A glyoxalase from Streptomyces poses the problem of binding a site made largely of β-strands, where exposed backbone and hydrophobic side chains lie among charged residues. A binder has to cover nonpolar surface while compensating any polar groups it takes away from water. Here the binder is a nanobody.

Target sequence: MAVLKTYARLWTDDLDQALPLLEELTGEEPHLRLAFEQVALAAVGNFLVIAGPAEERARYSHASATVVVDDLDALLATLTSAGATVTTPTTGGPTGRFLYARHADGAEIEYVEWTPELVRRIIPG

Starting binder: QLQLVESGGGLVQAGGSMRLSCAASRNTGDGTVGWHRQAPGKQRELVAKIFRDLIDYADSVKGRFTISRDNTKNTVYLQMNSLKVEDTAVYYCAAFDVDELGEYWGQGTQVTVSS

Modelled complex:
Amino acid sequence: MAVLKTYARLWTDDLDQALPLLEELTGEEPHLRLAFEQVALAAVGNFLVIAGPAEERARYSHASATVVVDDLDALLATLTSAGATVTTPTTGGPTGRFLYARHADGAEIEYVEWTPELVRRIIPG
Amino acid sequence: QLQLVESGGGLVQAGGSMRLSCAASRNTGDGTVGWHRQAPGKQRELVAKIFRDLIDYADSVKGRFTISRDNTKNTVYLQMNSLKVEDTAVYYCAAFDVDELGEYWGQGTQVTVSS
């Protein structure tokens, strides 16, 4: 089990207003951009921007980060052994399957296993 | 560009059944496909989604609606049983296109449940 990528989450009203600064800071263009439910998402560098009306993006404000792993089941076993609590059981999302877990210290993280195609496209090597 | 075409909507009496189909222009088997609905004056809401063997439903439709996928036909279905007037909405399918890194939506199909 390996962590493939870690994103800091940002929340905003408007994706197009938020992206120029992040592109300048990272020197990169977004490598992932999609609409999902009532929010728009973009990944640039190690930032994940979640944009939409405040009540819609509030569904995502409880977690501080998104962490991409190569084996979500192995990840879950490790988290459980360390005393974490699953707050959203494994389910399907736009990029693969994901869960939310609250660590014993109170940090809440989205853990995602991307589809093999998306891993190949975004993760070097 | 991924294209999605919904079909199967129409008028049905309360308590009845209806099946919606979402035909995709290419295989969406590795991505999540979802059914959403928007009732008049309401925000669009997720009804059901499927990713491989993982299936989730909105609480309001659990036990009445079933999502299924036939990858040989690039089609996702929504079987709706025990329909209620509050199920009246335009139903949309959406799927993620890994090649273009985007979520794509169909045109919608009207479902009207009469009492």
């Amino acid at each position: 089990m390996a962590v493939l990528k870690t994103y800091a989450r940002l929340w905003t009203d408007d994706l197009d207003q938020a992206l120029p600064l992040l592109e300048e800071l990272t020197g990169e263009e977004p490598h992932l951009r999609l609409a999902f439910e009532q929010v728009a998402l973009a990944a640039v560098g190690n930032f994940l921007v979640i944009a939409g009306p405040a009540e819609e993006r509030a569904r995502y404000s409880h977690a501080s980060a998104t962490v991409v792993v190569d084996d979500l089941d192995a990840l879950l076993a490790t988290l459980t052994s360390a005393g974490a609590t699953v707050t959203t059981p494994t389910t399907g999302g736009p990029t693969g399957r994901f869960l939310y877990a609250r660590h014993a210290d109170g940090a809440e993280i989205e853990y995602v296993e991307w589809t093999p195609e998306l891993v190949r496209r975004i993760i070097p090597g | 560009q991924l294209q999605l075409v919904e079909s199967g909507g129409g008028l049905v009496q309360a308590g009845g059944s209806m099946r919606l189909s979402c035909a995709a222009s290419r295989n969406t088997g590795d991505g999540t496909v979802g059914w959403h609905r928007q009732a008049p004056g309401k925000q669009r809401e997720l009804v059901a989604k499927i990713f491989r063997d993982l299936i989730d439903y909105a609480d309001s439709v659990k036990g009445r609606f079933t999502i299924s996928r036939d990858n040989t036909k690039n089609t996702v279905y929504l079987q709706m049983n025990s329909l209620k007037v509050e199920d009246t909405a335009v139903y949309y399918c959406a799927a993620f296109d890994v090649d273009e890194l985007g979520e794509y939506w169909g045109q919608g199909t009207q479902v009207t449940v009469s009492s």

Structures and outcomes alike come from computer prediction, and none is measured in an experiment. Numbering runs sequentially along each chain, without an antibody scheme. Every replacement is in the binder, and each variant is compared with its parent, the best design so far, which stays the parent until a variant outranks it.

## Variant 1

With threonine in place of Asp30, arginine in place of Lys49 and isoleucine in place of Glu103, predicted binding is lower. Arg49 keeps lysine's hydrogen bond to the backbone of target Gly92 and reaches target Phe36, while position 103 leaves that ring for target Leu34, Ala35 and Pro94. Thr30 adds a hydrogen bond to target Glu117. These plausible contacts do not explain the decline.

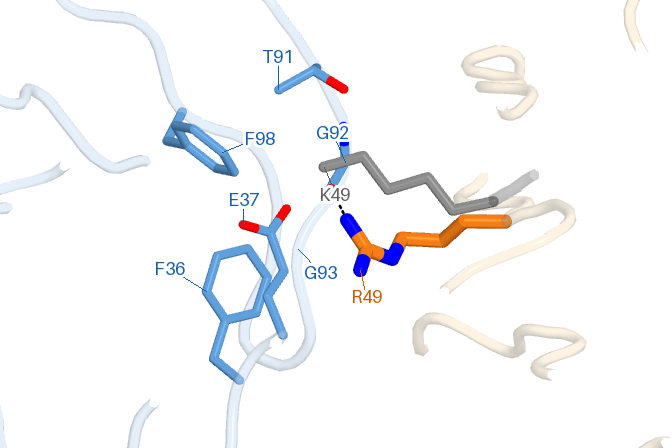
Arginine (orange) in place of Lys49 (gray), with target residues in blue, including Phe36, Glu37 and Gly92. In every panel, a dashed line is a polar contact in that particular model; the text goes by what most predictions agree on, which may be fewer bonds.

## Variant 2

Tyrosine in place of Asp30, with glutamine in place of Phe51, is predicted to reduce affinity greatly. In the parent, the CDR2 ring of Phe51 lies against target Gly92, Gly96 and Arg97. Glycines leave backbone open to a flat ring, so losing it may be costly, although the variant cannot be placed reliably.

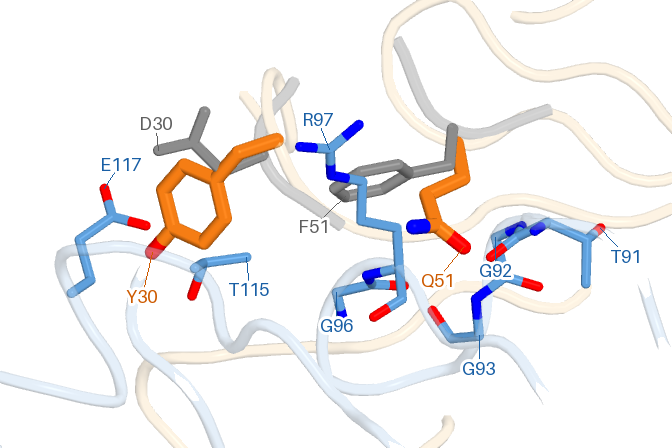
Gln51 and Tyr30 overlaid on the parent's pose, near target Gly92, Arg97 and Thr115.

## Variant 3

This variant has alanine in place of Phe51 and valine in place of Glu103, and its computed binding is weaker than the parent's. Ala51 only grazes target Gly92, and Val103 gives up the contact with target Phe36. Both smaller side chains probably leave surface uncovered, despite new contacts from binder Phe96 and Val98.

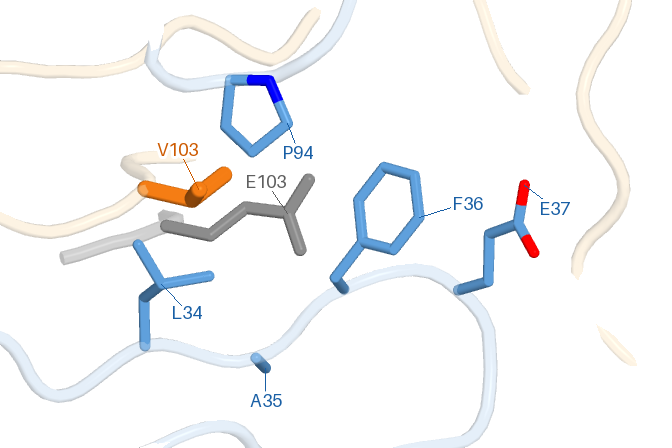
Valine in place of Glu103, beside target Leu34, Ala35 and Phe36.

## Variant 4

Asparagine in place of Asp56, leucine in place of Val98 and proline in place of Gly102 are expected to leave the nanobody binding far less tightly. The parent's Asp56 hydrogen-bonds to target Thr91, and its Val98 backbone to target Arg121. Proline could distort CDR3, but without a dependable structure no single replacement can be blamed.

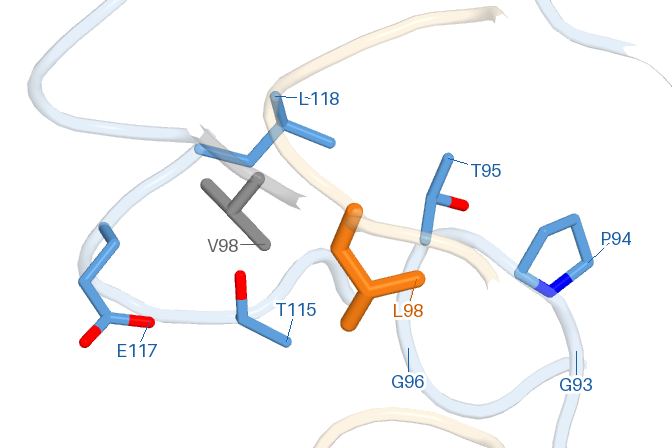
Leucine in place of Val98, overlaid on the parent's pose near target Thr115, Glu117 and Leu118.

## Variant 5

For glutamine in place of Val98 and lysine in place of Leu101, predicted binding is much lower. Leu101, in the parent's CDR3, rests against target Leu32 and Arg121. Lysine would bring a positive charge near both a hydrocarbon and another cation, a possible mismatch that the uncertain pose cannot confirm.

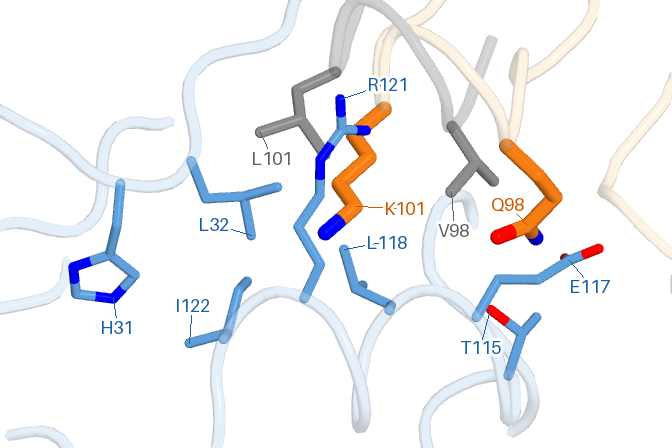
Lys101 and Gln98 overlaid on the parent's pose, near target Leu32, Leu118 and Arg121.

## Variant 6

Alanine in place of Asp30, valine in place of Phe96 and phenylalanine in place of Leu101 are predicted to reduce affinity sharply. The parent's Phe96, also in CDR3, covers target Leu34 and Pro94. Valine may be too short to span this nonpolar patch, though no trustworthy complex emerges.

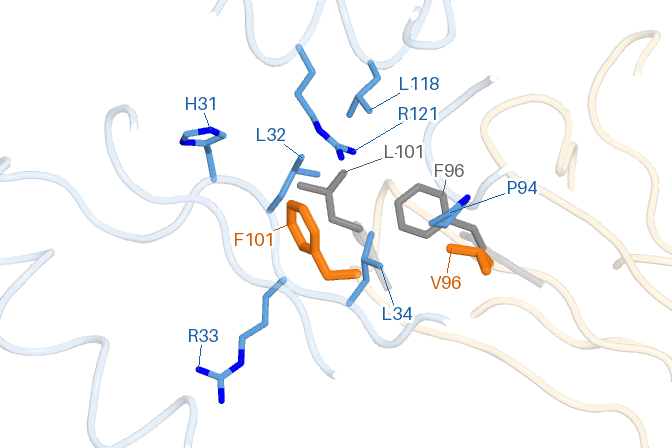
Phenylalanine in place of Leu101 and valine in place of Phe96, with target Leu32, Leu34 and Pro94.

## Variant 7

Here arginine stands in place of Lys49 and alanine in place of Asp99, and modelled binding is weaker than the parent's. Arg49 retains the bond to target Gly92 and forms a salt bridge with target Glu37, while the Ala99 backbone bonds to target Arg121. The contacts leave the loss unexplained, a reminder that added polar pairs need not help.

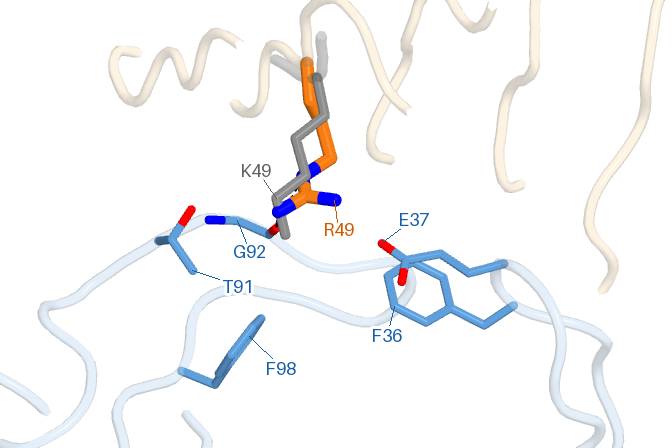
Arginine in place of Lys49, with target Phe36, Glu37 and Gly92.

## Variant 8

Arginine in place of Lys49, with tryptophan in place of Leu101, is expected to loosen binding greatly. No arrangement is predicted with confidence. Arg49 also occurs in two milder losses, which suggests that the bulky indole fits poorly where leucine meets target Leu32 and Arg121.

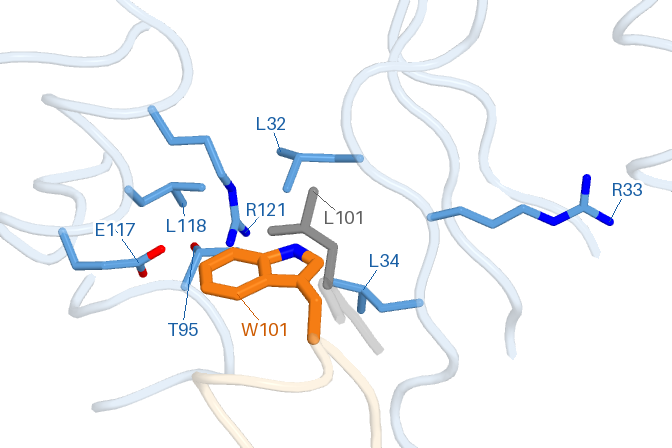
Tryptophan in place of Leu101, with target Leu32, Leu34 and Arg121.

## Variant 9

With arginine in place of Phe96 and tyrosine in place of Asp99, computed binding is far lower. The parent's Asp99 only brushes target Arg121, so the likelier cause is a charge replacing the ring over target Leu34 and Pro94. The variant's own contacts are too uncertain to read.

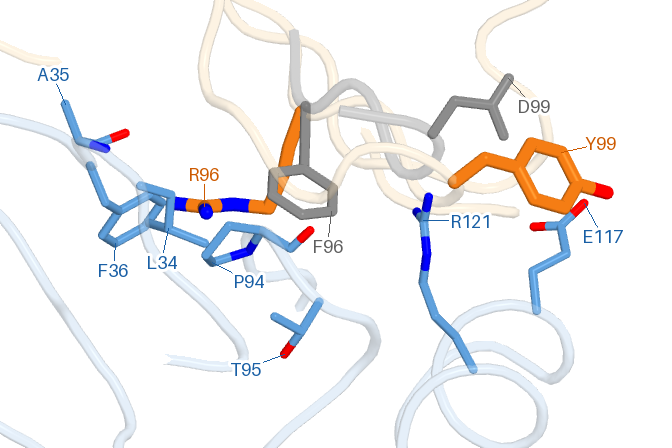
Tyr99 and Arg96 overlaid on the parent's pose, near target Leu34, Pro94 and Arg121.

## Variant 10

Isoleucine in place of Phe96 and leucine in place of Glu103 are predicted to reduce affinity steeply. The complex is unresolved, but isoleucine is strongly hydrophobic, so the patch at target Leu34 and Pro94 may require phenylalanine's shape as well as its nonpolar character. Changing the partner of target Phe36 at position 103 may also contribute.

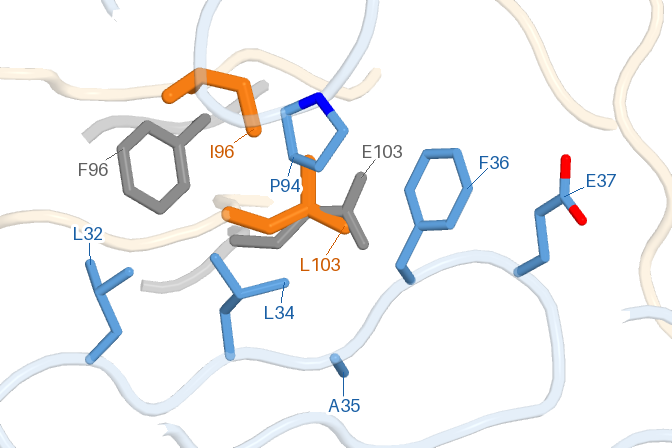
Isoleucine in place of Phe96 and leucine in place of Glu103, with target Leu34, Phe36 and Pro94.

## Variant 11

This variant carries leucine in place of Thr32, phenylalanine in place of Lys49 and methionine in place of Phe96, and its predicted binding is much weaker. In the parent, Thr32 and Lys49 hydrogen-bond to the backbone of target Gly93 and Gly92, respectively. Neither new side chain can do so, and the ring at 96 is gone too. No reliable pose separates these explanations.

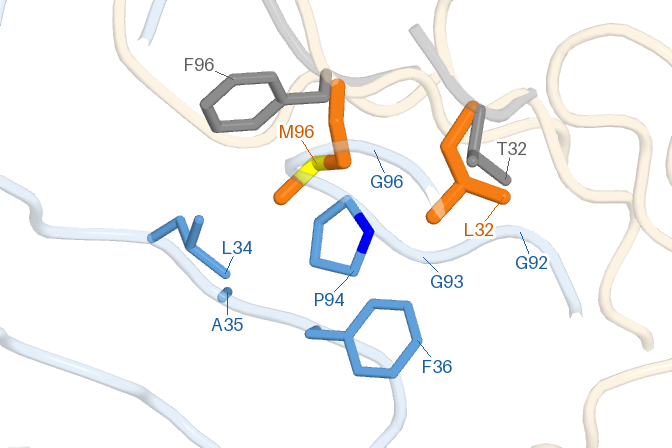
Met96 and Leu32 of the variant overlaid on the parent's pose, near target Leu34, Gly93 and Pro94.

## Variant 12

Glycine in place of Asp30, histidine in place of Phe51 and arginine in place of Gly102 are expected to leave binding far looser. The smaller, more polar histidine may cover target Gly92 and Gly96 poorly, and both glycine changes could alter loop shape. The binding geometry remains undetermined.

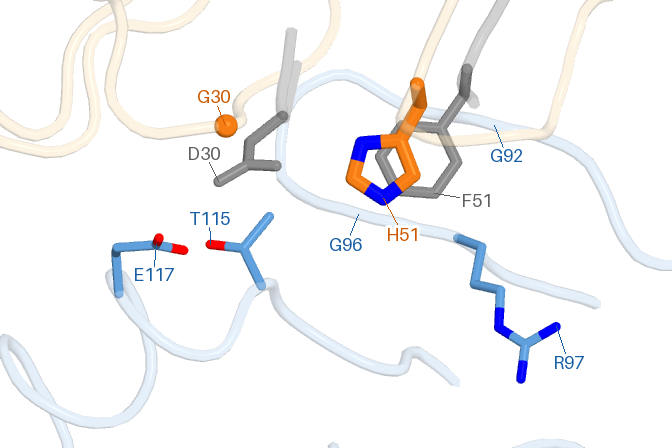
Histidine in place of Phe51 and glycine in place of Asp30, with target Gly92, Arg97 and Thr115.

## Variant 13

For alanine in place of Gly29 and glutamine in place of Glu103, predicted binding is higher. Position 29, in CDR1, has no steady contact before or after. Glu103 leans on target Phe36, whereas Gln103 only skims target Leu34, Ala35 and Phe36, so contacts do not explain the gain. Removing a negative charge near target Glu37 may help, or alanine may steady CDR1. This variant becomes the parent.

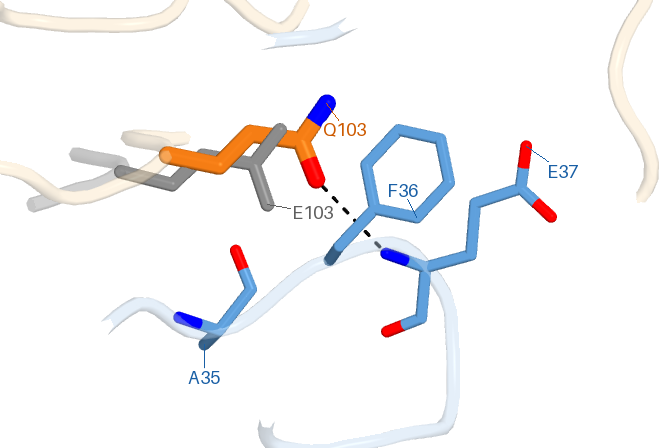
Glutamine in place of Glu103, beside target Ala35, Phe36 and Glu37.

## Variant 14

Phenylalanine in place of Thr32, with isoleucine in place of Leu54, is predicted to enhance affinity. In CDR1, Phe32 forfeits the hydrogen bond to target Gly93 but extends across target Gly92, Gly93 and Pro94. A broad ring on this exposed stretch may repay the lost bond. Ile54 keeps target Thr91 and Arg97 while releasing Thr90, and binder Gln103 settles against target Leu34 and Ala35. Both replacements carry forward, their separate effects unknown.

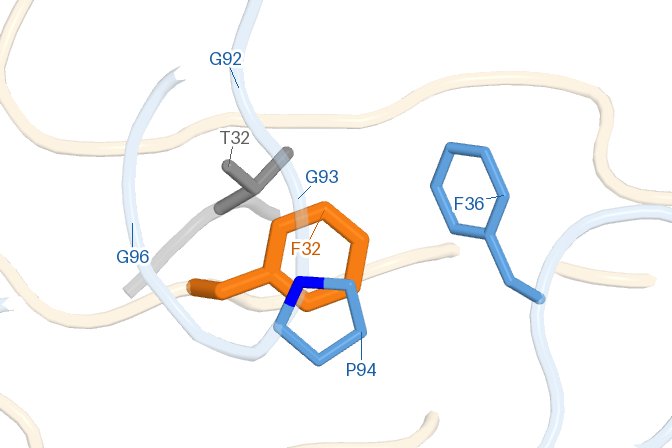
Phenylalanine in place of Thr32, with target Gly92, Gly93 and Pro94.

## Variant 15

Here proline stands in place of Phe32 and tyrosine in place of Phe51, and computed binding is far weaker than the parent's. The nanobody shifts. Position 32 abandons target Gly92 through Pro94 for Phe36, and Tyr51 keeps target Gly92 and Arg97 but loses Gly96 and Thr115. The two original rings probably help seat the binder on the glycine-rich segment.

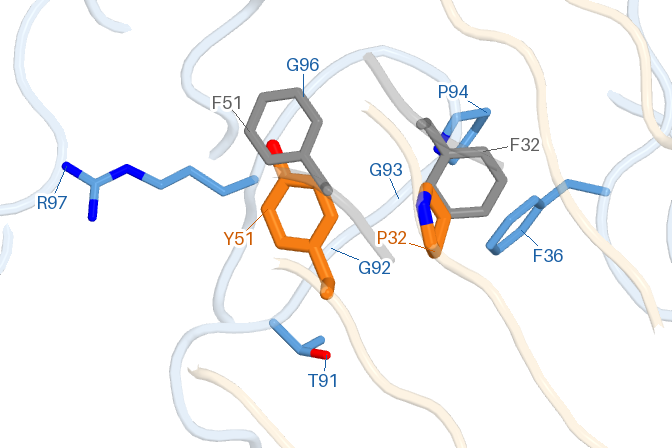
Tyrosine in place of Phe51 and proline in place of Phe32, with target Phe36, Gly92 and Arg97.

## Variant 16

Tyrosine in place of Phe32, leucine in place of Val98 and glutamate in place of Asp99 are expected to tighten binding. Tyr32 keeps the ring's contacts and adds target Phe36. Leu98 moves from target Glu117 and Leu118 to Thr115, retaining its backbone bond to target Arg121, while Glu99 loses its own.

Binder Leu101 leaves target Arg121 and gains Arg33, Leu34 and a backbone-to-backbone hydrogen bond with Ala35. Closer pairing with this strand may outweigh the losses, which include binder Phe96's contacts with target Leu32 and Leu118. All three replacements pass into the new parent. Leu98 is evidently tolerable here, pointing suspicion in variant 4 toward its companions.

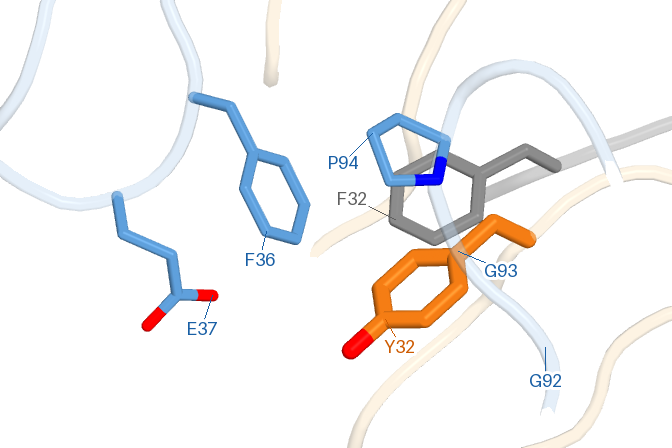
Tyrosine in place of Phe32, with target Phe36, Gly93 and Pro94.

## Variant 17

With serine in place of Asp56 and proline in place of Gly102, predicted binding is much lower. The shorter serine loses the hydrogen bond to target Thr91. On either side of Pro102, binder Leu101 and Gln103 both lose their backbone bonds to target Ala35, suggesting that proline's constrained backbone cannot follow the strand. As in variant 4, positions 56 and 102 change together, so either could be responsible.

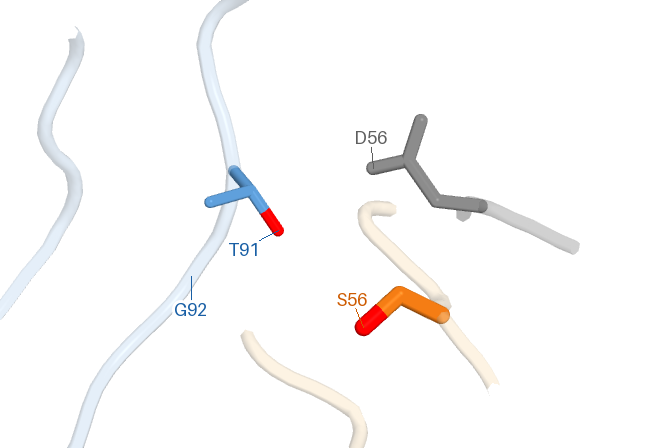
Serine in place of Asp56, beside target Thr91 and Gly92.

## Variant 18

Tyrosine in place of Phe96 and tryptophan in place of Leu98 are predicted to reduce affinity greatly. Tyr96 still covers target Leu34 and Pro94, while Trp98 trades target Thr115 for Leu118. Binder Leu101 moves from target Leu32 and Arg33 toward Arg121, and binder Tyr32 loses target Phe36. The added bulk may displace CDR3 along the strand, or the hydroxyl may suit the nonpolar patch poorly.

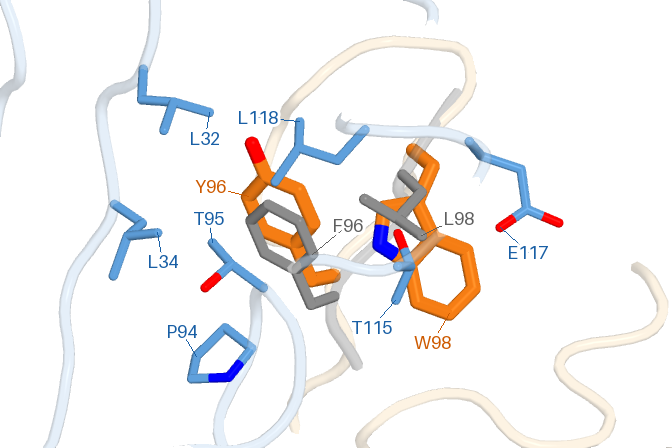
Trp98 and Tyr96, with the parent overlaid on the new pose, near target Leu34, Pro94 and Leu118.

## The resulting design

Variant 16 is the best overall, with predicted binding far stronger than that of the start. It carries Ala29, Tyr32, Ile54, Leu98, Glu99 and Gln103.

Final binder: QLQLVESGGGLVQAGGSMRLSCAASRNTADGYVGWHRQAPGKQRELVAKIFRDIIDYADSVKGRFTISRDNTKNTVYLQMNSLKVEDTAVYYCAAFDLEELGQYWGQGTQVTVSS

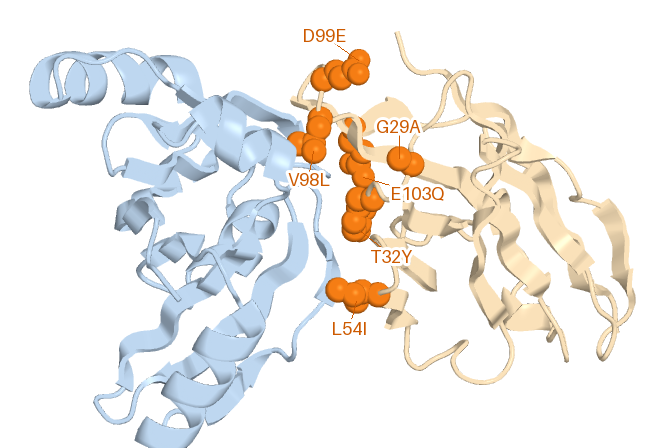
The whole final complex, with the target pale blue, the binder pale orange and side chains that differ from the start as orange spheres.

## What this target wants

On the target's glycine-rich segment, the predictions favor flat rings supported by hydrogen bonds. Binder Tyr32 covers target Gly92 through Pro94 and reaches Phe36, while binder Phe51 covers target Gly92, Gly96 and Arg97. Lys49 and Asp56 of the binder both bond to target Thr91, Lys49 also bonds to the backbone of target Gly92, and an aliphatic side chain at 54 sits alongside.

In CDR3, they favor phenylalanine at 96 over target Leu34 and Pro94, leucines at 98 and 101, and glycine at 102. The backbones at 101 and 103 pair with target Ala35, and a neutral glutamine at 103 hydrogen-bonds to target Glu37.

The predictions disfavor variants that replace binder Lys49, Phe51, Asp56, Phe96 or Leu101, even conservatively, and those with proline at 32 or 102 or an aliphatic residue at 103. Because every variant combines replacements, these preferences are patterns across the series, and none is established for one residue alone.